Student: The target is a DNA-binding GntR family transcriptional regulator from Mycobacteriales: MTYSAADRVFDEVKELILTCELPGGELISEGEIAQRCEVSRTPVREAFLRLSAEGWMKLYPKRGALIVPIGEQEARDVVDARVVVESHAATSVVGSSAALADLVDRLEQNLAAHRATDPADAAQFARLDAQFHQLIVGAGDNALLGDFYVSLGERQRRMTAARLGRGHSVVDVIFDDHEALAKVLADGDADGFARLLVAHLHRVHG
The starting minibinder is: RSFEEKADRLAELLADYAMEKYGVTAEELREIKREALEEESRRGSFLLVDFVLAYFRLALERRR

In silico complex, binder last:
């Protein structure tokens, strides 16, 4: 077995950050996390080093770990990168009728799951939002963009969770925008997709 | 190196966007790419998102 206590702590703490249960600007200690995860401090220290290397924490000797907040410039840069990557994928996928048909079917399943989700379950809405866009990038059949979107999608997921924390009515906005995006993709309209994507991302994250 | 090769290809995809948005030249972007790779290497980062964020930040800093 290669799944260590440090791997488990890393996954658990990262999930708390991505769902905003550990909000940006909060200072946490190794002891608090060791207690929460029911482990010694050694695997916690290892996990914190890894989280810091990924940019989620800043470590302060004797004081703990500061959860890195979502910076205003970082949020804009994430949106900009998404526009480029997702629009490129859309252009690629509309050039293959088989890939497009499969993608549209998967997006409809995602929309159905969104509609069926408990209105109070913000974490699930953020996962479904991230999944919607990941399906599009994946269908573009570009290994580089798929690899890039693994880490970009984590930033996106956290941004959506933070937005939901400021007001749950955005859930309906996201659903309506995703329906429109799926429809223009189904019509093979990559340029329309790019325009709607820009508007969508600015409406939700702007 | 695999990370550097991926970063190079990603920068190529982003180049037209960065030139239009930040008013930088293709020559400046090649310098920006090198600088972004050096910054992330010094920080020990192996994530493409960190490279892209540095790349955009450095392009913004050169905007005239």
């Amino acid at each position: 077995m290669t799944y260590s206590a440090a791997d488990r702590v890393f996954d658990e703490v990262k999930e708390l950050i991505l769902t905003c249960e550990l909000p940006g600007g909060e200072l946490i200690s190794e002891g608090e996390i060791a207690q929460r995860c029911e482990v010694s401090r050694t695997p916690v220290r290892e996990a914190f080093l890894r989280l810091s290397a990924e940019g989620w924490m800043k470590l302060y000797p004797k004081r703990g770990a500061l959860i890195v907040p979502i910076g205003e410039q970082e949020a804009r840069d994430v949106v900009d990168a998404r526009v480029v990557v997702e629009s490129h994928a859309a252009t690629s996928v509309v050039g293959s009728s088989a890939a497009l048909a499969d993608l549209v079917d998967r997006l409809e399943q995602n929309l159905a799951a969104h509609r069926a989700t408990d209105p109070a379950d913000a974490a699930q809405f953020a996962r479904l939002d991230a999944q919607f866009h990941q399906l599009i990038v994946g269908a573009g059949d570009n290994a580089l963009l798929g690899d890039f979107y693994v880490s970009l999608g984590e930033r996106q997921r956290r941004m959506t969770a933070a937005r939901l924390g400021r007001g749950h009515s955005v859930v309906d906005v996201i659903f309506d925008d995703h329906e429109a995006l799926a429809k223009v993709l189904a019509d093979g309209d990559a340029d329309g997709f790019a325009r709607l994507l820009v508007a969508h991302l600015h409406r939700v994250h702007g | 190196r695999s990370f550097e090769e991926k970063a190079d290809r990603l920068a190529e995809l982003l180049a037209d966007y960065a030139m239009e948005k930040y008013g930088v030249t293709a020559e400046e972007l090649r310098e920006i790419k090198r600088e972004a790779l050096e910054e992330e290497s010094r920080r020990g980062s192996f994530l493409l998102v960190d490279f892209v964020l540095a790349y955009f930040r450095l392009a913004l800093e050169r905007r005239r």

Tutor: All structures and effects of sequence changes here are inferred from computed predictions, not measured.

Student: What does the first step, p.Leu60Arg, do to the binder?

Tutor: Leu60, in helix 3, only grazes target Gln73. The change is expected to enhance affinity greatly, and this variant becomes the incumbent, the design that changes are made to and compared with. Arg60 rests against Gln73 and forms a salt bridge with target Asp77, which likely explains the gain.

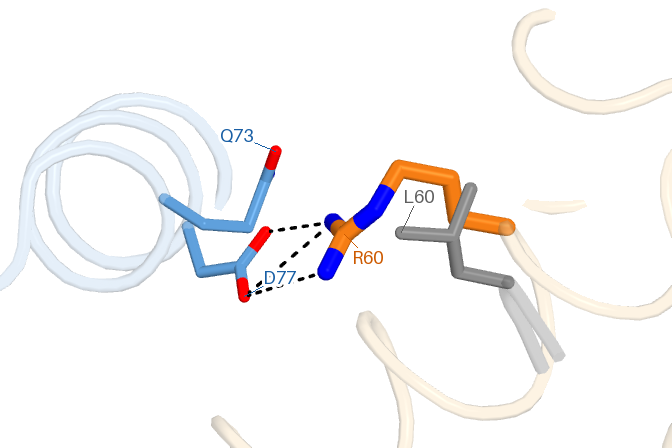
Binder p.Leu60Arg beside target Gln73 and Asp77, with the old side chain gray, the new one orange and target residues blue. Throughout, dashed lines are the polar contacts of just the one model drawn; the text counts only contacts that most of the models share.

Student: And p.Leu48Pro?

Tutor: Leu48, in helix 3, lies against target Phe148. The variant is predicted to bind far more weakly. Proline hardly reaches that ring, so lost hydrophobic contact is a plausible cause.

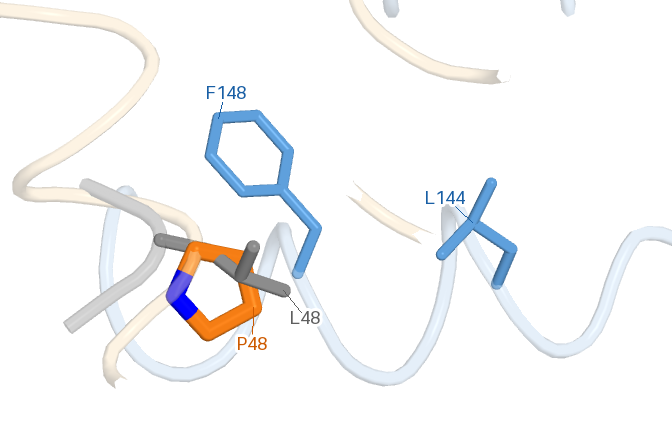
Binder p.Leu48Pro with target Leu144 and Phe148.

Student: What about p.Ser45Asn?

Tutor: Ser45, in a loop, just brushes target Ala53. Predicted affinity is essentially unchanged, so the incumbent stays. Asparagine is equally peripheral.

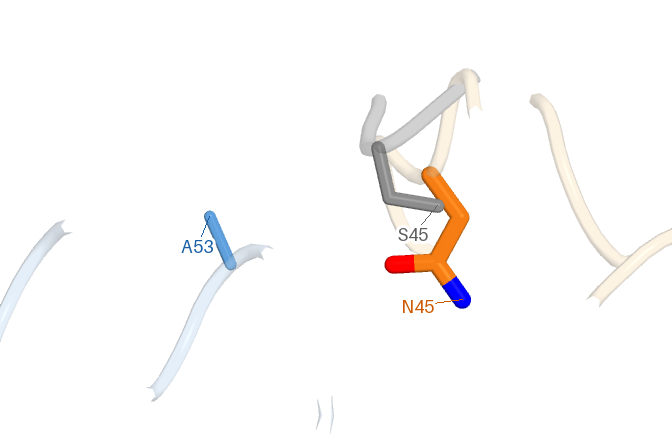
Binder p.Ser45Asn with target Ala53.

Student: Suppose p.Leu48Phe, p.Val49Asp and p.Val52Asn come together?

Tutor: In helix 3, Leu48 and Val52 meet target Phe148, while Val49 meets target Ser151, Leu152 and Arg155. The trio is predicted to destabilize the complex severely, leaving no reliable placement for the binder. Polar groups probably suit this largely hydrophobic patch poorly, though the step isolates no single change.

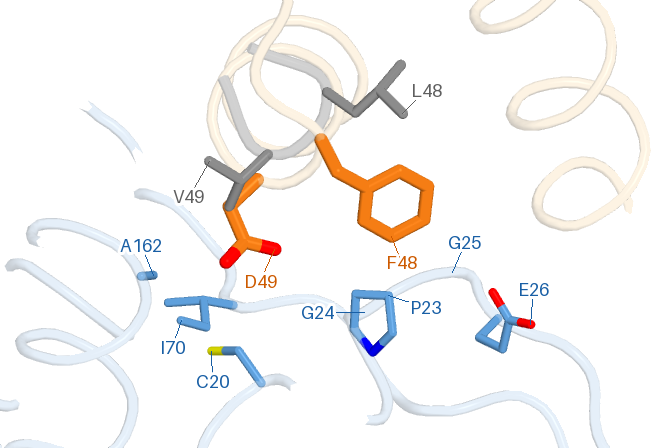
Binder p.Val49Asp and p.Leu48Phe, with the old binder overlaid on the new pose near target Pro23, Glu26 and Ile70.

Student: How does p.Arg57Asp fare?

Tutor: Arg57, in helix 3, scarcely contacts target Asp77, yet the change is expected to reduce affinity sharply. Aspartate makes equally little contact, but its negative charge may repel Asp77.

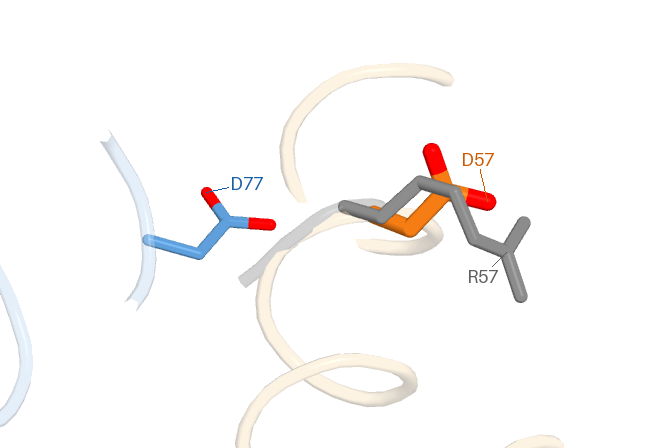
Binder p.Arg57Asp with target Asp77.

Student: What of p.Ala7Ile, p.Glu40Ala and p.Val49Ala?

Tutor: Ala7 in helix 1 and Glu40 in helix 2 lack stable target contacts, whereas Val49 touches target Ser151, Leu152 and Arg155. Much weaker binding is predicted. Ala49 keeps only Ser151, suggesting it is too small, although the other changes could matter too.

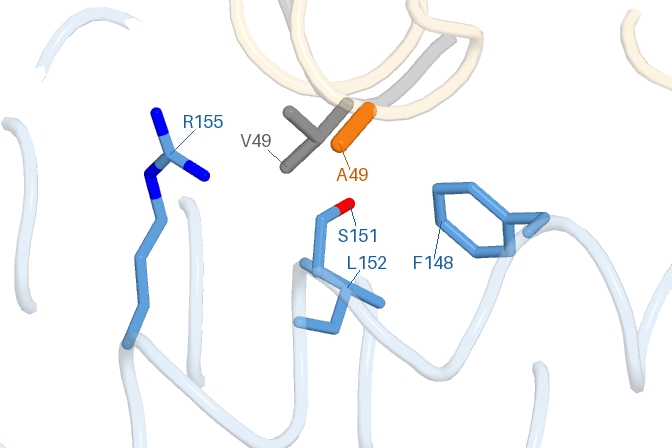
Binder p.Val49Ala with target Phe148, Ser151, Leu152 and Arg155.

Student: And p.Leu10Tyr, p.Leu53Pro and p.Phe56Gly?

Tutor: Leu10, in helix 1, contacts target Leu144 and Phe148. In helix 3, Leu53 meets target Glu74, Asp77 and Val78, and Phe56 covers target Asp77, Asp80 and Ala81. This set is predicted to destabilize the complex greatly, and the binder's position becomes uncertain. Proline and glycine both tend to weaken helices, which may contribute.

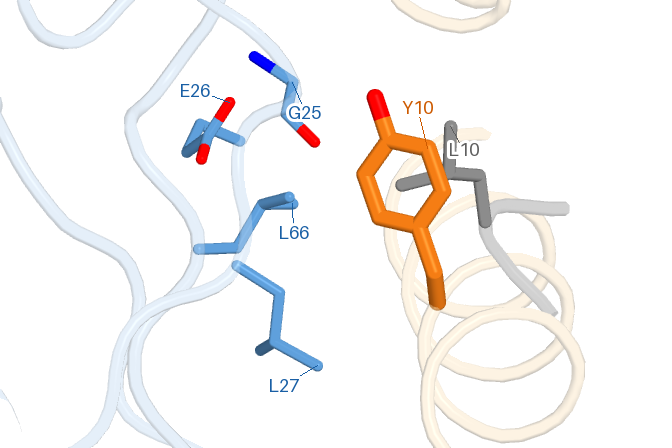
Binder p.Leu10Tyr, with the old binder overlaid on the new pose near target Glu26, Leu27 and Leu66.

Student: What happens with p.Phe56His, p.Arg57His and p.Arg60Thr?

Tutor: All three original residues sit around target Asp77, with Arg60 supplying the salt bridge. The variant is predicted to bind much more weakly. No dependable arrangement emerges, perhaps because two positive charges and a hydrophobic ring are replaced at once.

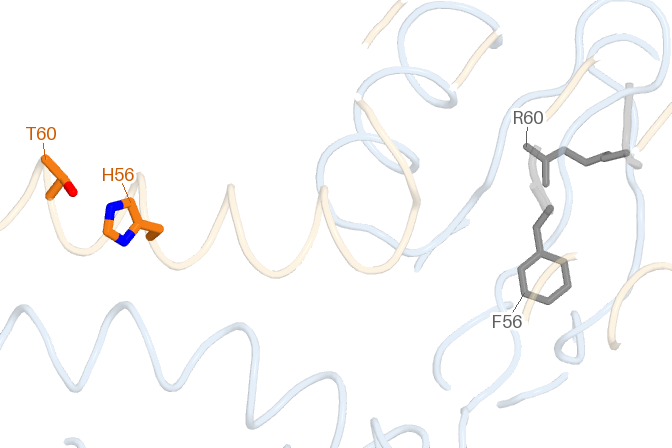
Binder p.Phe56His and p.Arg60Thr, with the old binder overlaid on the new pose and no target residue close enough to draw.

Student: How about p.Arg1Met, p.Leu14Thr and p.Glu20Arg?

Tutor: Leu14, in helix 1, touches target Val84, while terminal Arg1 and helix 1's Glu20 have no lasting target partner. Together the changes are expected to enhance affinity, and all three enter the incumbent. Thr14 still touches Val84. Binder Tyr17, Tyr22 and Val49 gain contacts with target Val83, Asp80 and Phe148, respectively. The binder may settle more snugly, but no one change can take the credit.

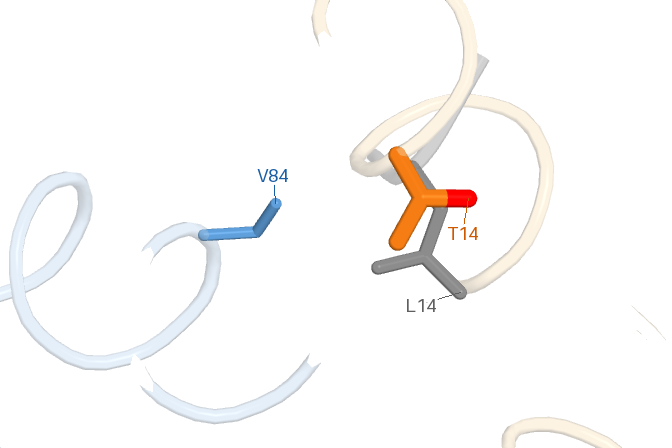
Binder p.Leu14Thr with target Val84.

Student: What does p.Phe56Ser do?

Tutor: Phe56 spans target Asp77, Asp80 and Ala81. Replacing it is predicted to destabilize the complex markedly. The resulting pose is unreliable, but serine is presumably too small to cover that surface.

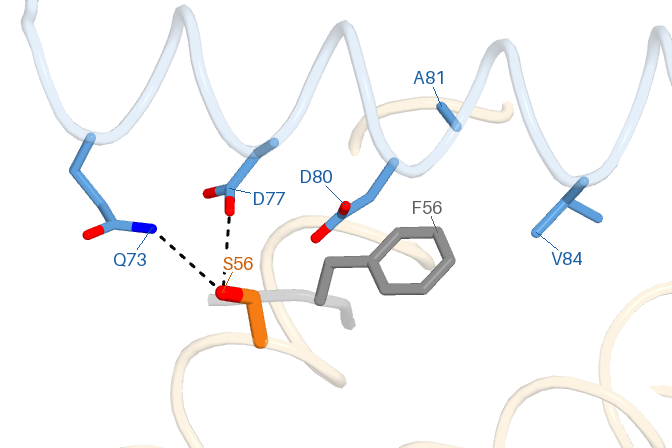
Binder p.Phe56Ser with target residues including Asp77, Asp80 and Ala81.

Student: And p.Thr14Ser?

Tutor: Thr14 rests on target Val84. The serine variant is predicted to bind more tightly and becomes the incumbent. Ser14 keeps that contact, and binder Met1 now reaches target Leu144. A smaller side chain may ease the fit of helix 1, though the contacts leave the reason open.

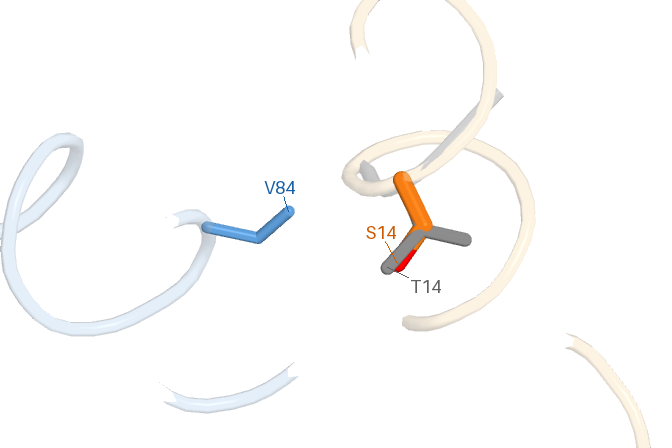
Binder p.Thr14Ser with target Val84.

Student: What about p.Phe56Ala?

Tutor: This removes the ring lying over target Asp77, Asp80 and Ala81, and is expected to reduce affinity greatly. The binder has no trustworthy placement. Since alanine favors helices, the missing bulk seems more important than helix stability.

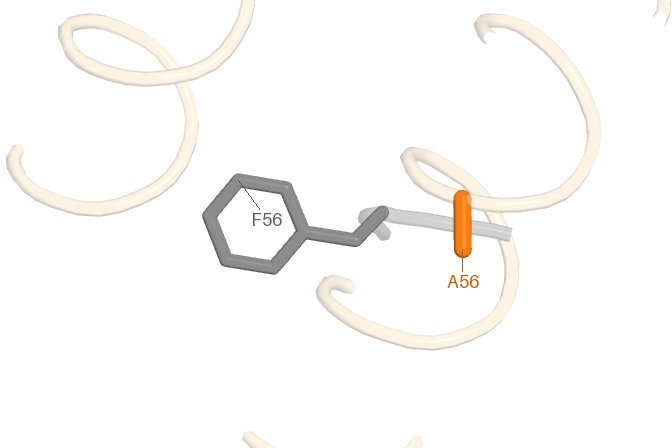
Binder p.Phe56Ala, with the old binder overlaid on the new pose and no target residue close enough to draw.

Student: And p.Phe56Glu?

Tutor: The same ring gives way to an acid, and far weaker binding is predicted. The geometry is again uncertain. Besides losing the ring's packing, glutamate may repel target Asp77 and Asp80.

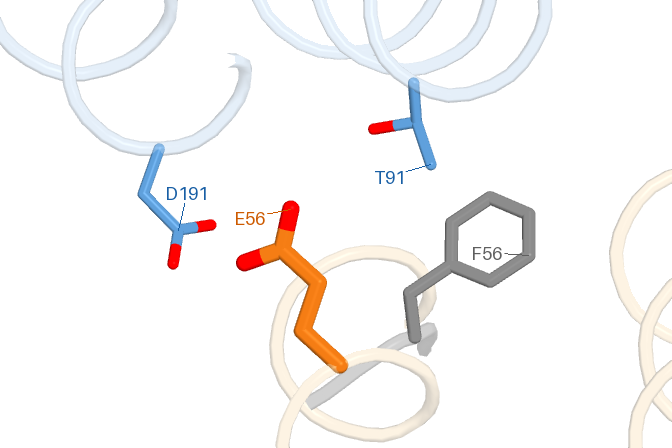
Binder p.Phe56Glu, with the old binder overlaid on the new pose near target Thr91 and Asp191.

Student: How does p.Leu53Phe compare?

Tutor: Leu53 sits against target Glu74, Asp77 and Val78. Expected affinity stays about level, so the incumbent keeps leucine. Phenylalanine also reaches target Leu152 and Arg155, but binder Val49 loses target Arg155 and binder Phe56 loses target Asp77. Gains and losses may cancel.

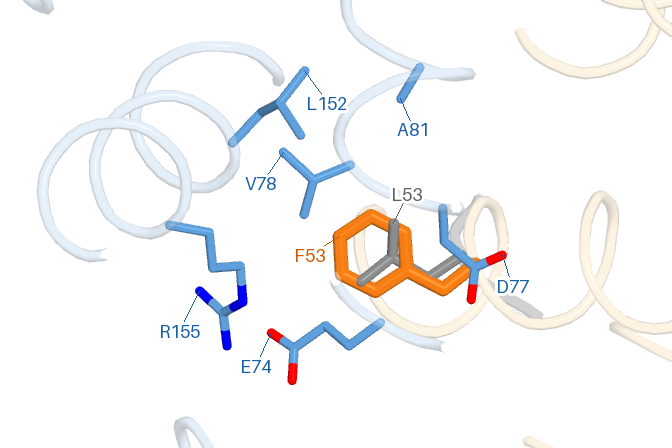
Binder p.Leu53Phe with target residues including Val78, Leu152 and Arg155.

Student: What does p.Val49Asp do alone?

Tutor: Val49 now contacts target Phe148, Ser151, Leu152 and Arg155. The change is predicted to destabilize the complex. Aspartate makes a hydrogen bond to Ser151 and a salt bridge with Arg155, but these apparently fail to repay the lost packing against Phe148 and Leu152.

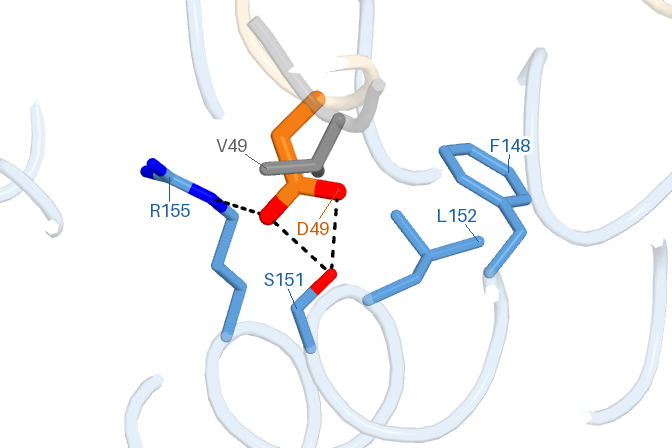
Binder p.Val49Asp with target Phe148, Ser151, Leu152 and Arg155.

Student: What about p.Met1Leu, p.Asp50Gln and p.Arg57Tyr?

Tutor: Met1 touches target Leu144, Asp50 in helix 3 pairs with target Arg155, and Arg57 skims target Gln73 and Asp77. The combination is expected to reduce affinity steeply, with no well-defined pose. Losing the salt bridge is one possible cause among the three changes.

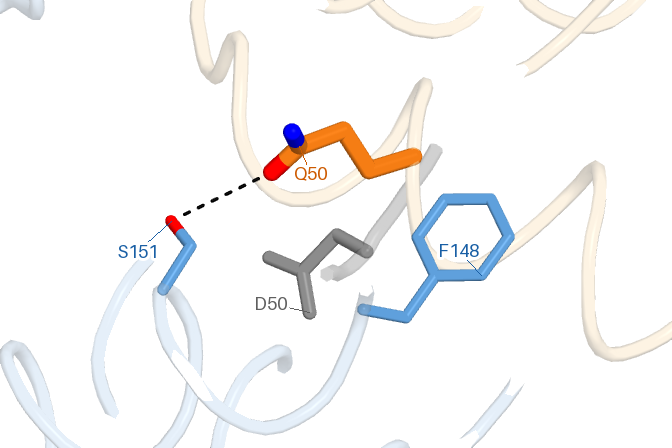
Binder p.Asp50Gln, with the old binder overlaid on the new pose near target Phe148 and Ser151.

Student: And p.Asp50Met?

Tutor: Here only Asp50, the salt-bridge partner of target Arg155, is replaced. The variant is predicted to bind far more weakly and cannot be placed reliably. Methionine is uncharged, which suggests that the charge pair matters.

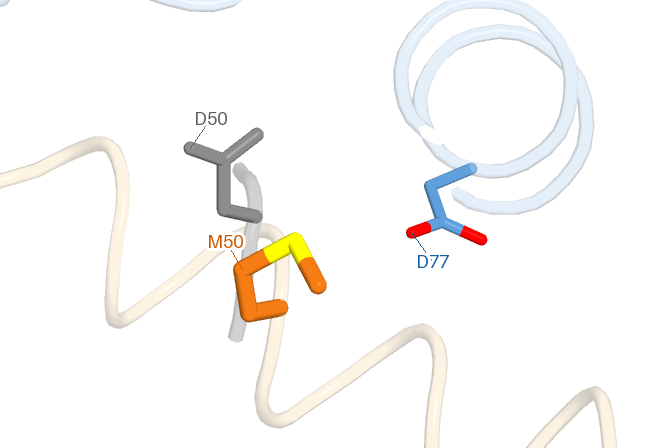
Binder p.Asp50Met, with the old binder overlaid on the new pose near target Asp77.

Student: Which design ranks best overall?

Tutor: The incumbent carrying p.Arg1Met, p.Leu14Ser, p.Glu20Arg and p.Leu60Arg, which is predicted to bind far more tightly than the start: MSFEEKADRLAELSADYAMRKYGVTAEELREIKREALEEESRRGSFLLVDFVLAYFRLARERRR

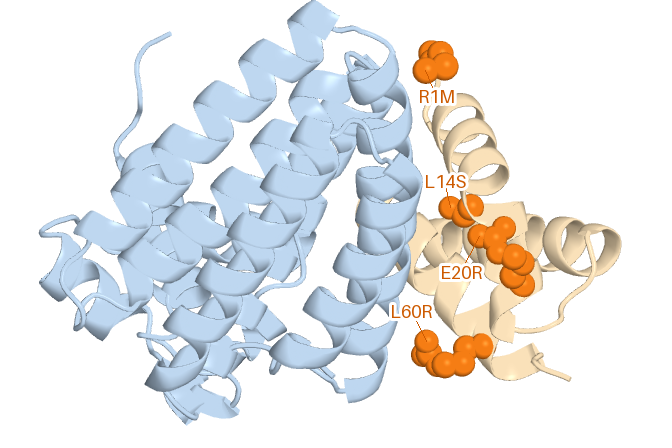
The whole final complex, with the target pale blue, the binder pale orange and side chains that differ from the start as orange spheres.

Student: So what does this target want from a binder?

Tutor: The predictions favor a hydrophobic face on helix 3, flanked by matching charges. Binder Leu48, Val49 and Val52 gather around target Phe148, binder position 53 accepts leucine or phenylalanine, and the ring of binder Phe56 covers the surface around target Ala81. The preferred charges are aspartate at binder position 50, facing target Arg155, and arginine at binder position 60, facing target Asp77.

On helix 1, a small serine at position 14 is favored beside target Val84. Binder Leu10 and Leu13 add hydrophobic contacts, and binder Tyr17, Lys21 and Tyr22 make polar contacts with target Asp80, though no step isolates their contributions.

The predictions argue against proline at binder position 48, aspartate at 49 or 57, losing the acid at 50, and small or acidic side chains at 56.